# Mutating a nanobody against an IucA/IucC-like domain protein

The target is a bacterial protein containing an aerobactin siderophore biosynthesis IucA/IucC-like C-terminal domain. The site is largely helical, with exposed glutamates beside a patch of aromatic side chains.

Target sequence: MSEEMITREEEQFLNEHFRFFTDQHLQEPVLETVRATDLLSREGIEHVLNDLHLYLDSQSFLTTGSLLGKRFGYYAVTVPIVMMTVFDKFPDVSPGNVEYIRIDENPKWFPKFHLRDKTVSVPGEDREEWIVENMRHLFRDFLQPVLFHIHKTTRISKKVLWENTAIYLYWFYERKLPEWYEGEELEEKRKDFRYIIDELDGEPFGEQKNPFTYFESQPVLPSGARERKCCCLSYRLHEDSTFCKVCPHLKQMENMKK

Starting nanobody, numbered sequentially along the chain: EVQLLESGGGEVQPGGSLRLSCAASGFTLSKYYASWYRQAPGKQREWVSTIFGQNITVYAESVKGRFTISRDNAKNTLYLQMSSLRAEDTAVYYCAASNPRRRSGSGNSEDSVDYWGQGTLVTVKP

Predicted complex (target, then binder):
């Protein structure tokens, strides 16, 4: 029984546009590997957060927790969800198959997402059933537990952590996808987004309510990005100045500068 | 009969431009991932660029910003616009088509290519 696979062309696309690890990186010095299985326990999350906290010379576990959550939100969108909508393929996101590999390329902490096994599922006759089951695998069974442990360890709110994913989800469907599709084809690709936002409740995400639906009410800024509702605390790291404009702490800092 | 037929190779000065064409027959090119590969003398064949979907393009780092891949679906033809050519771009250039739903044990092999062209030589003179 043959299984569907990520093709070479699809891996090159993910690598060119996003933080996806490919075999071309095997010749690079690996600085660290974070295994997804280590993220599913409080002890494992504490080790990763402590190491990251020291690496960043961070003065706040809240900021460190927010950054870690922002990285995992980015990966959840830019690999499996992108593959779902663009390629009609969903990778095996079980924790035993996922690694985050940092190679010696720049000082920023932004590991590459690595799939050990490149097998994918493809939609059957019911695409919506395929989507919801894969949202359970990605969120309910993986990302939500990771965010819960970050929350418990750092006390950063789950609302901030979910918004750190929402920014990338909306960015992909509203801003990135139009770089590749237009007209009816763009709207066809956006049906996945409409289903995720409008039709799913909290269960596929391991929450009482869909954690992404509210973000659609956020204003669209002149840049095309949606304004954050929650401060991501990244202003000390200068990772995303667009999102920092609505952070209560950043607004306070901006007022002091005036 | 399935065929990929490249044309447009030749000699060019450094910094010059060439446009390669690949006419597909016997199948619908737009349903495939359409790629260019190249092989320099004594070297392994290397991937250059791929186009798929409505307008998704990806490039090898060595050619990014200098080469542009495109496709004319009405003519069933793939193109590679090459500019700012360098000596290291000297190679035989191959057109290739890959089925996106191909089952493969690796997914990373040239073995996933369903159809190859015969190649066209590009020579960048010193």
């Amino acid at each position: 029984m043959s299984e569907e696979m990520i093709t070479r062309e699809e891996e090159q696309f993910l690598n060119e546009h996003f933080r996806f690890f490919t075999d071309q990186h095997l010749q690079e010095p690996v600085l660290e590997t974070v295994r997804a299985t280590d993220l599913l326990s409080r002890e494992g999350i504490e080790h990763v957060l402590n190491d990251l906290h020291l690496y960043l010379d961070s003065q706040s576990f809240l900021t460190t927790g927010s950054l870690l959550g922002k990285r995992f939100g980015y990966y959840a969108v830019t690999v499996p969800i992108v593959m779902m909508t663009v390629f009609d393929k969903f990778p095996d996101v079980s924790p035993g198959n996922v690694e985050y590999i940092r190679i010696d390329e720049n000082p920023k902490w932004f590991p590459k997402f690595h799939l050990r096994d490149k097998t994918v599922s493809v939609p059957g006759e019911d695409r919506e059933e395929w989507i919801v089951e894969n949202m359970r695998h990605l969120f309910r069974d993986f990302l939500q537990p990771v965010l819960f442990h970050i929350h418990k360890t750092t006390r950063i709110s789950k609302k901030v952590l979910w918004e750190n994913t929402a920014i990338y989800l909306y960015w992909f469907y509203e801003r990135k996808l139009p770089e590749w599709y237009e007209g009816e084809e763009l709207e066809e690709k956006r049906k996945d987004f409409r289903y995720i936002i409008d039709e799913l409740d909290g269960e596929p995400f391991g929450e009482q309510k869909n954690p992404f639906t509210y973000f659609e009410s956020q204003p669209v800024l002149p840049s095309g990005a949606r304004e954050r509702k929650c401060c991501c605390l990244s202003y000390r790291l200068h990772e995303d100045s667009t999102f920092c404009k609505v952070c209560p702490h950043l607004k306070q800092m901006e007022n002091m500068k005036k | 009969e399935v065929q990929l037929l490249e044309s447009g190779g030749g000699e060019v000065q450094p910094g010059g431009s060439l446009r390669l064409s690949c006419a597909a027959s016997g199948f619908t090119l737009s349903k495939y991932y359409a790629s260019w590969y190249r092989q320099a003398p004594g070297k392994q064949r290397e991937w250059v660029s791929t186009i798929f979907g409505q307008n998704i393009t990806v490039y090898a780092e060595s050619v990014k910003g200098r080469f542009t891949i495109s496709r004319d679906n009405a003519k069933n033809t793939l193109y590679l616009q090459m500019s700012s050519l360098r000596a290291e771009d000297t190679a035989v250039y191959y057109c290739a088509a890959s089925n996106p739903r191909r089952r493969s044990g690796s997914g990373n092999s040239e073995d996933s290519v369903d159809y190859w062209g015969q190649g066209t030589l590009v020579t960048v003179k010193p």

All structures and effects on binding described here are computed, not measured.

Initially, the nanobody's Y33 in CDR1 meets target E9, E10 and F87. Its CDR2 residues F52, I56 and V58 gather around target F13, while CDR3 reaches the target's N-terminal stretch.

## G107→Q and S109→W

Together, these CDR3 mutations are predicted to improve binding. Q107 keeps a backbone hydrogen bond to target R8. Where serine has no lasting contact, W109 lies against target R8, E9 and Q12. The broad indole plausibly buries the carbon stems of these polar side chains, though its effect is not isolated. This mutant becomes the best design so far.

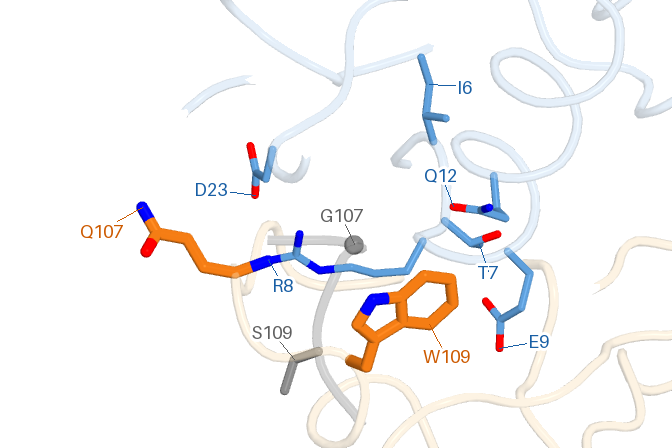
G107→Q and S109→W near target R8, E9 and Q12, with old side chains gray, new ones orange and target residues blue. Throughout, dashed lines are the polar contacts of just the one model drawn; the text follows the consensus of the predictions, so the two can differ.

## Y33→G and R102→K

Predicted affinity falls sharply, and the mutant cannot be placed reliably. In the best design so far, Y33 touches target E9 and F87 and hydrogen-bonds to E10, while CDR3's R102 engages target S2 and E4. Lysine preserves the charge, so losing the tyrosine is the likelier cause. Neither mutation is kept.

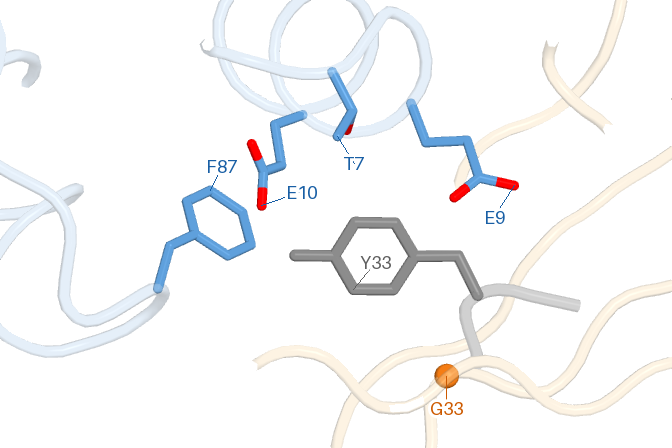
Y33→G beside target E9, E10 and F87.

## F52→K and N108→Q

This mutant greatly underperforms in silico and is dropped, with no dependable model of its complex. F52 normally nestles among target E9, E10, F13 and F87, whereas N108 only grazes target R8. Lysine might seem suited to the glutamates, but probably replaces the ring's aromatic contacts poorly.

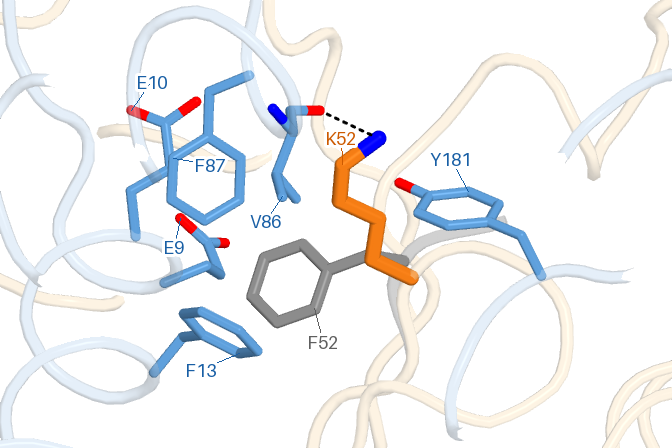
F52→K among target E9, E10, F13 and F87.

## R103→E and S106→G

Predicted affinity is essentially unchanged. Binder position 103 trades contact with target T7 for a hydrogen bond to S2, a gain perhaps offset by repulsion from target E4. Position 106 makes no lasting contact either way. The best design so far stands.

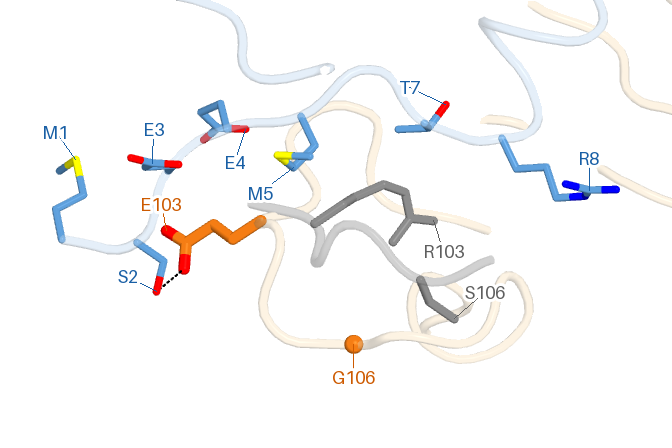
R103→E and S106→G near target S2, E4 and T7.

## N55→Y and V58→R

These CDR2 mutations are predicted to impair binding severely and are discarded. Beforehand, N55 rests on target W180, and V58 fits against target Q12, F13 and E16. A long, charged arginine may not fit valine's space, but without a trustworthy pose the cause stays uncertain.

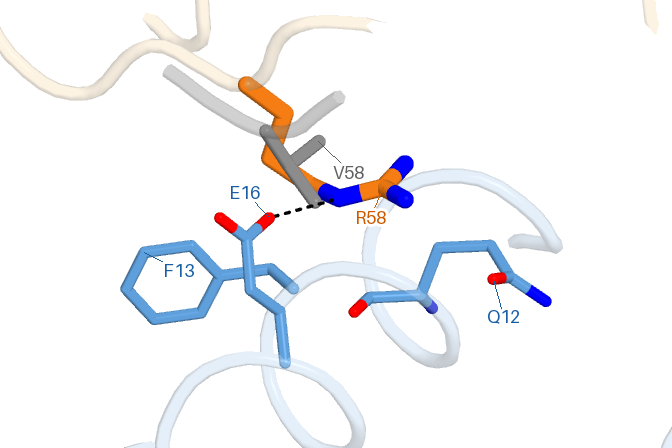
V58→R beside target Q12, F13 and E16.

## I56→W and G105→A

Predicted affinity is far lower, no clear binding mode emerges, and the pair is rejected. I56 sits against target F13, W180 and Y181, while G105 merely brushes target M5. Tryptophan may be too bulky here, even among aromatic neighbours, although alanine could also restrict CDR3.

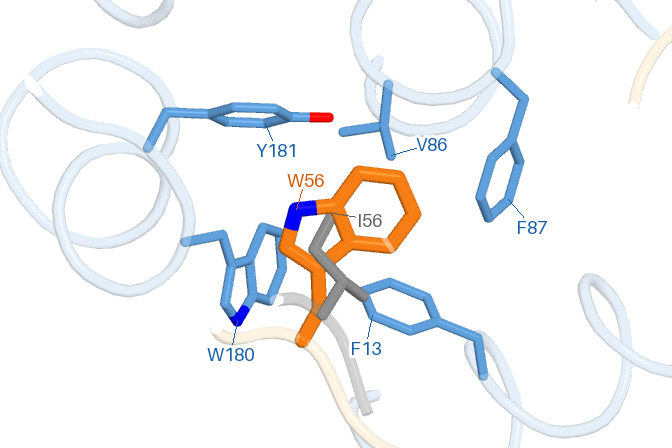
I56→W beside target F13, W180 and Y181.

## T57→D and V58→G

With this pair, predicted affinity decreases steeply and the pose becomes uncertain. Glycine removes the valine side chain that meets target Q12, F13 and E16. T57 lightly touches target E16 and H17, so aspartate could add repulsion from the glutamate. Both mutations are left behind.

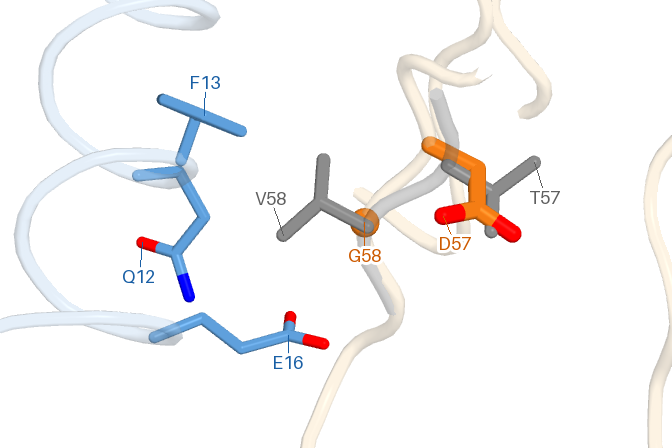
T57→D and V58→G laid onto the earlier design's pose, near target Q12, F13 and E16.

## S35→K and W109→V

The mutant underperforms in silico by a wide margin and is set aside. In CDR1, K35 turns a faint contact with target E9 into a salt bridge. However, V109 only skims target R8 and E9, and the hydrogen bonds from binder S98 and Q107 disappear. New charge pairing apparently cannot make up for these losses.

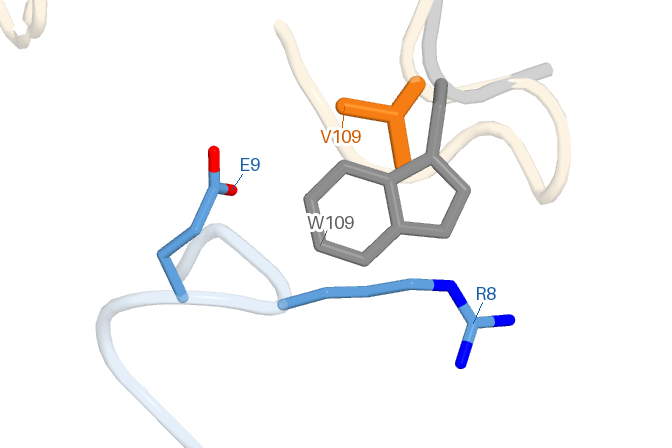
W109→V near target R8 and E9, with the old binder laid onto the new pose.

## R103→Y and Q107→G

Predicted affinity falls a long way, so neither mutation stays. Y103 gives up arginine's contact with target T7 and scarcely reaches M5. Restoring glycine at binder position 107 loses the hydrogen bond to target R8. Since glycine makes that bond in the starting design, the surrounding loop probably matters too.

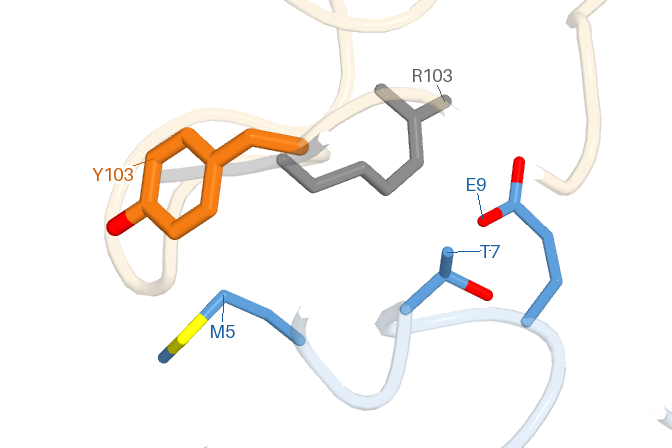
R103→Y near target M5, T7 and E9.

## F52→S and S98→Y

This mutant performs about equally in silico, but in a different pose. S52 leaves the target's F13 and F87 for a glancing contact with its L54 and D57, and Y98 loses serine's hydrogen bond to target E9. The tie therefore does not show that F52 is dispensable in the original pose. The pair is not adopted.

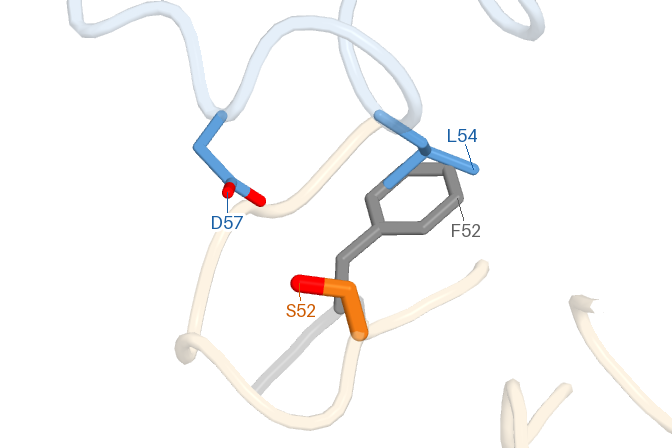
F52→S near target L54 and D57, with the old binder laid onto the new pose.

## P100→Y and W109→Y

Introducing these two tyrosines is predicted to impair binding greatly, and leaves no reliable pose. Replacing the rigid P100 may disturb its backbone hydrogen bond to target K89, while Y109 offers target R8, E9 and Q12 a smaller ring. Either could be responsible, and both are dropped.

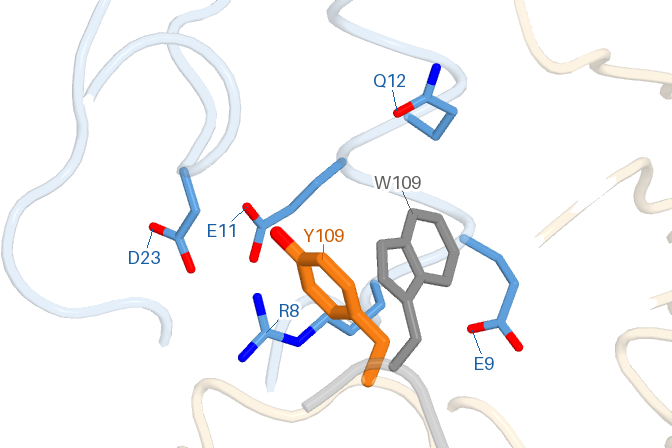
W109→Y laid onto the earlier design's pose, near target R8, E9 and Q12.

## Y33→S and S106→I

Predicted affinity is much lower, the complex is poorly defined, and the mutant is discarded. S106 has no stable contact to lose, which points toward position 33. Serine retains a hydroxyl there, but probably lacks the reach to bond with target E10 or cover F87.

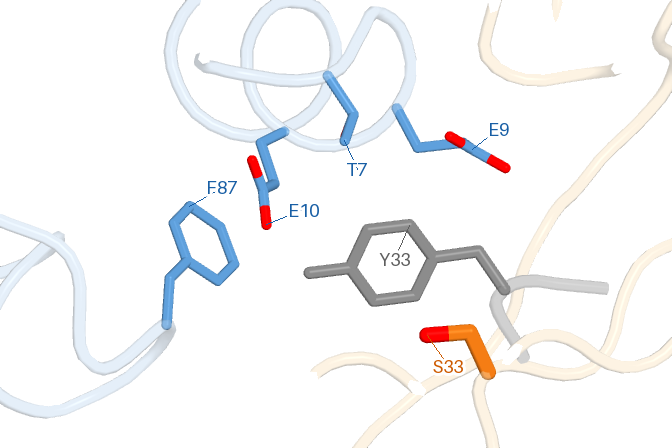
Y33→S beside target E9, E10 and F87.

## R103→Y and W109→A

This combination heavily underperforms in silico and is not retained. A109 loses tryptophan's contacts, and the pose shifts. Y103 gains a hydrogen bond to target E9, but binder F52 separates from target E10 and F13. Every replacement of W109 has accompanied a large predicted loss, suggesting that the indole anchors CDR3.

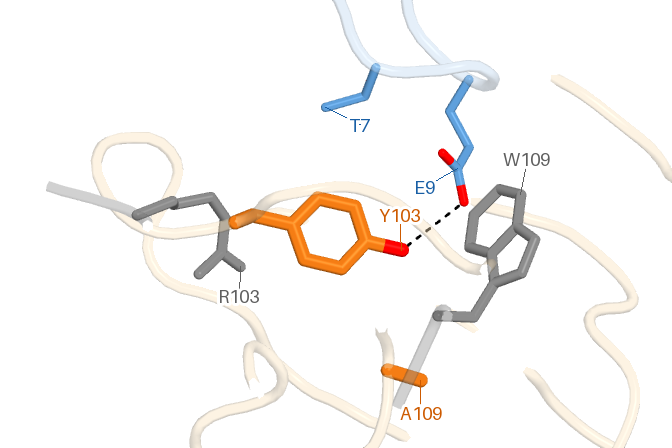
R103→Y and W109→A near target T7 and E9, with the old binder laid onto the new pose.

## F52→W and R103→Q

Predicted affinity decreases sharply. W52 still meets target E9, F13 and F87 but loses E10, and binder Y33 parts from target F87, so the larger ring may crowd its neighbour. Q103 also moves from target T7 to E4. Neither mutation is carried forward.

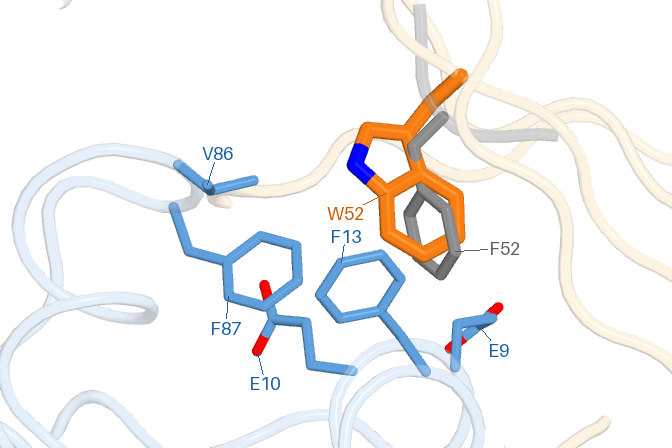
F52→W among target E9, E10, F13 and F87.

## N55→R and V58→I

Predicted affinity rises. R55 maintains contact with target W180 and adds a salt bridge to E182. I58, one carbon larger than valine, keeps target Q12, F13 and E16 and also reaches E9. Either gain could help, despite binder F52 losing touch with target E10. This mutant is now the best design so far.

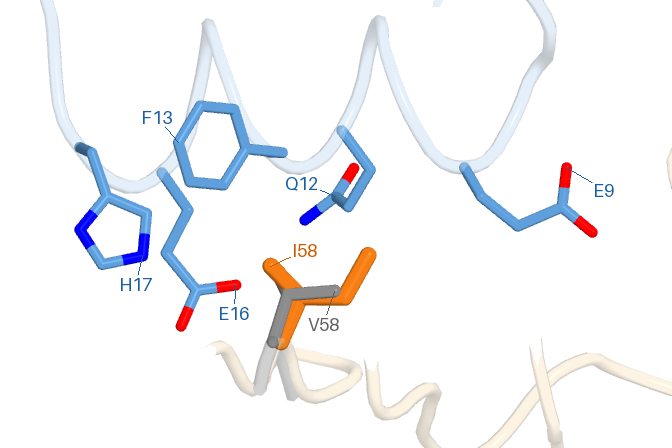
V58→I beside target E9, Q12, F13 and E16.

## R102→N and E110→A

The mutant outperforms the best design so far in silico, and both mutations are kept. N102 exchanges contacts with target M5 and T7 for a backbone hydrogen bond to E4. Binder R103 now touches target T7 and forms a salt bridge with E9, which loses its hydrogen bond from binder S98. Position 110 has no persistent target contact, so any effect is probably indirect, perhaps by freeing R103.

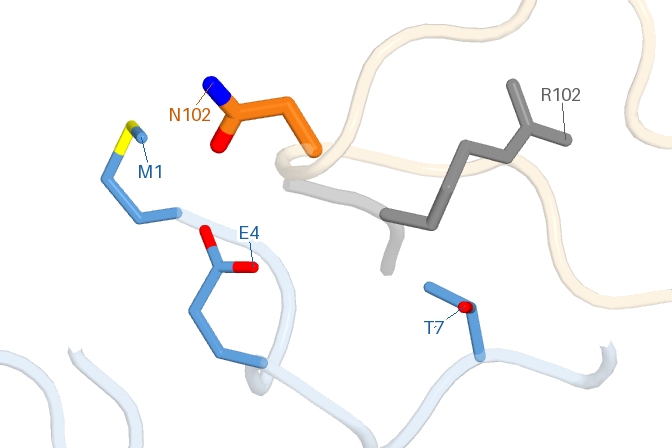
R102→N near target M1, E4 and T7.

## The resulting design

The best design overall carries N55→R, V58→I, R102→N, G107→Q, S109→W and E110→A. Its predicted affinity is far higher than the starting nanobody's, and its interface is modelled with confidence.

Final sequence: EVQLLESGGGEVQPGGSLRLSCAASGFTLSKYYASWYRQAPGKQREWVSTIFGQRITIYAESVKGRFTISRDNAKNTLYLQMSSLRAEDTAVYYCAASNPRNRSGSQNWADSVDYWGQGTLVTVKP

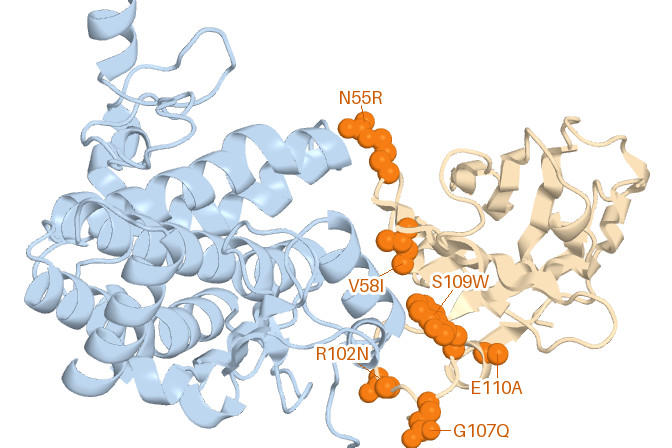
The final complex, with the target pale blue, the binder pale orange and side chains that differ from the start as orange spheres.

## What this target wants from a binder

The predictions favor a closely fitted hydrophobic core: binder Y33 and F52 against target E9 and F87, with medium-sized aliphatic residues at binder positions 56 and 58 around target F13. They also favor a broad tryptophan at 109 across target R8, E9 and Q12.

Around that core, they favor positive charges facing glutamates: binder R55, K64 and R103 pair with target E182, E16 and E9, respectively. Backbone hydrogen bonds from binder positions 100, 102 and 107 help seat CDR3.

Because the mutations come in pairs, these single-position preferences are inferences. Within this pose, the predictions argue against shrinking binder positions 33, 58 or 109, placing a charge at 52 or 58, or enlarging 52 or 56 to tryptophan.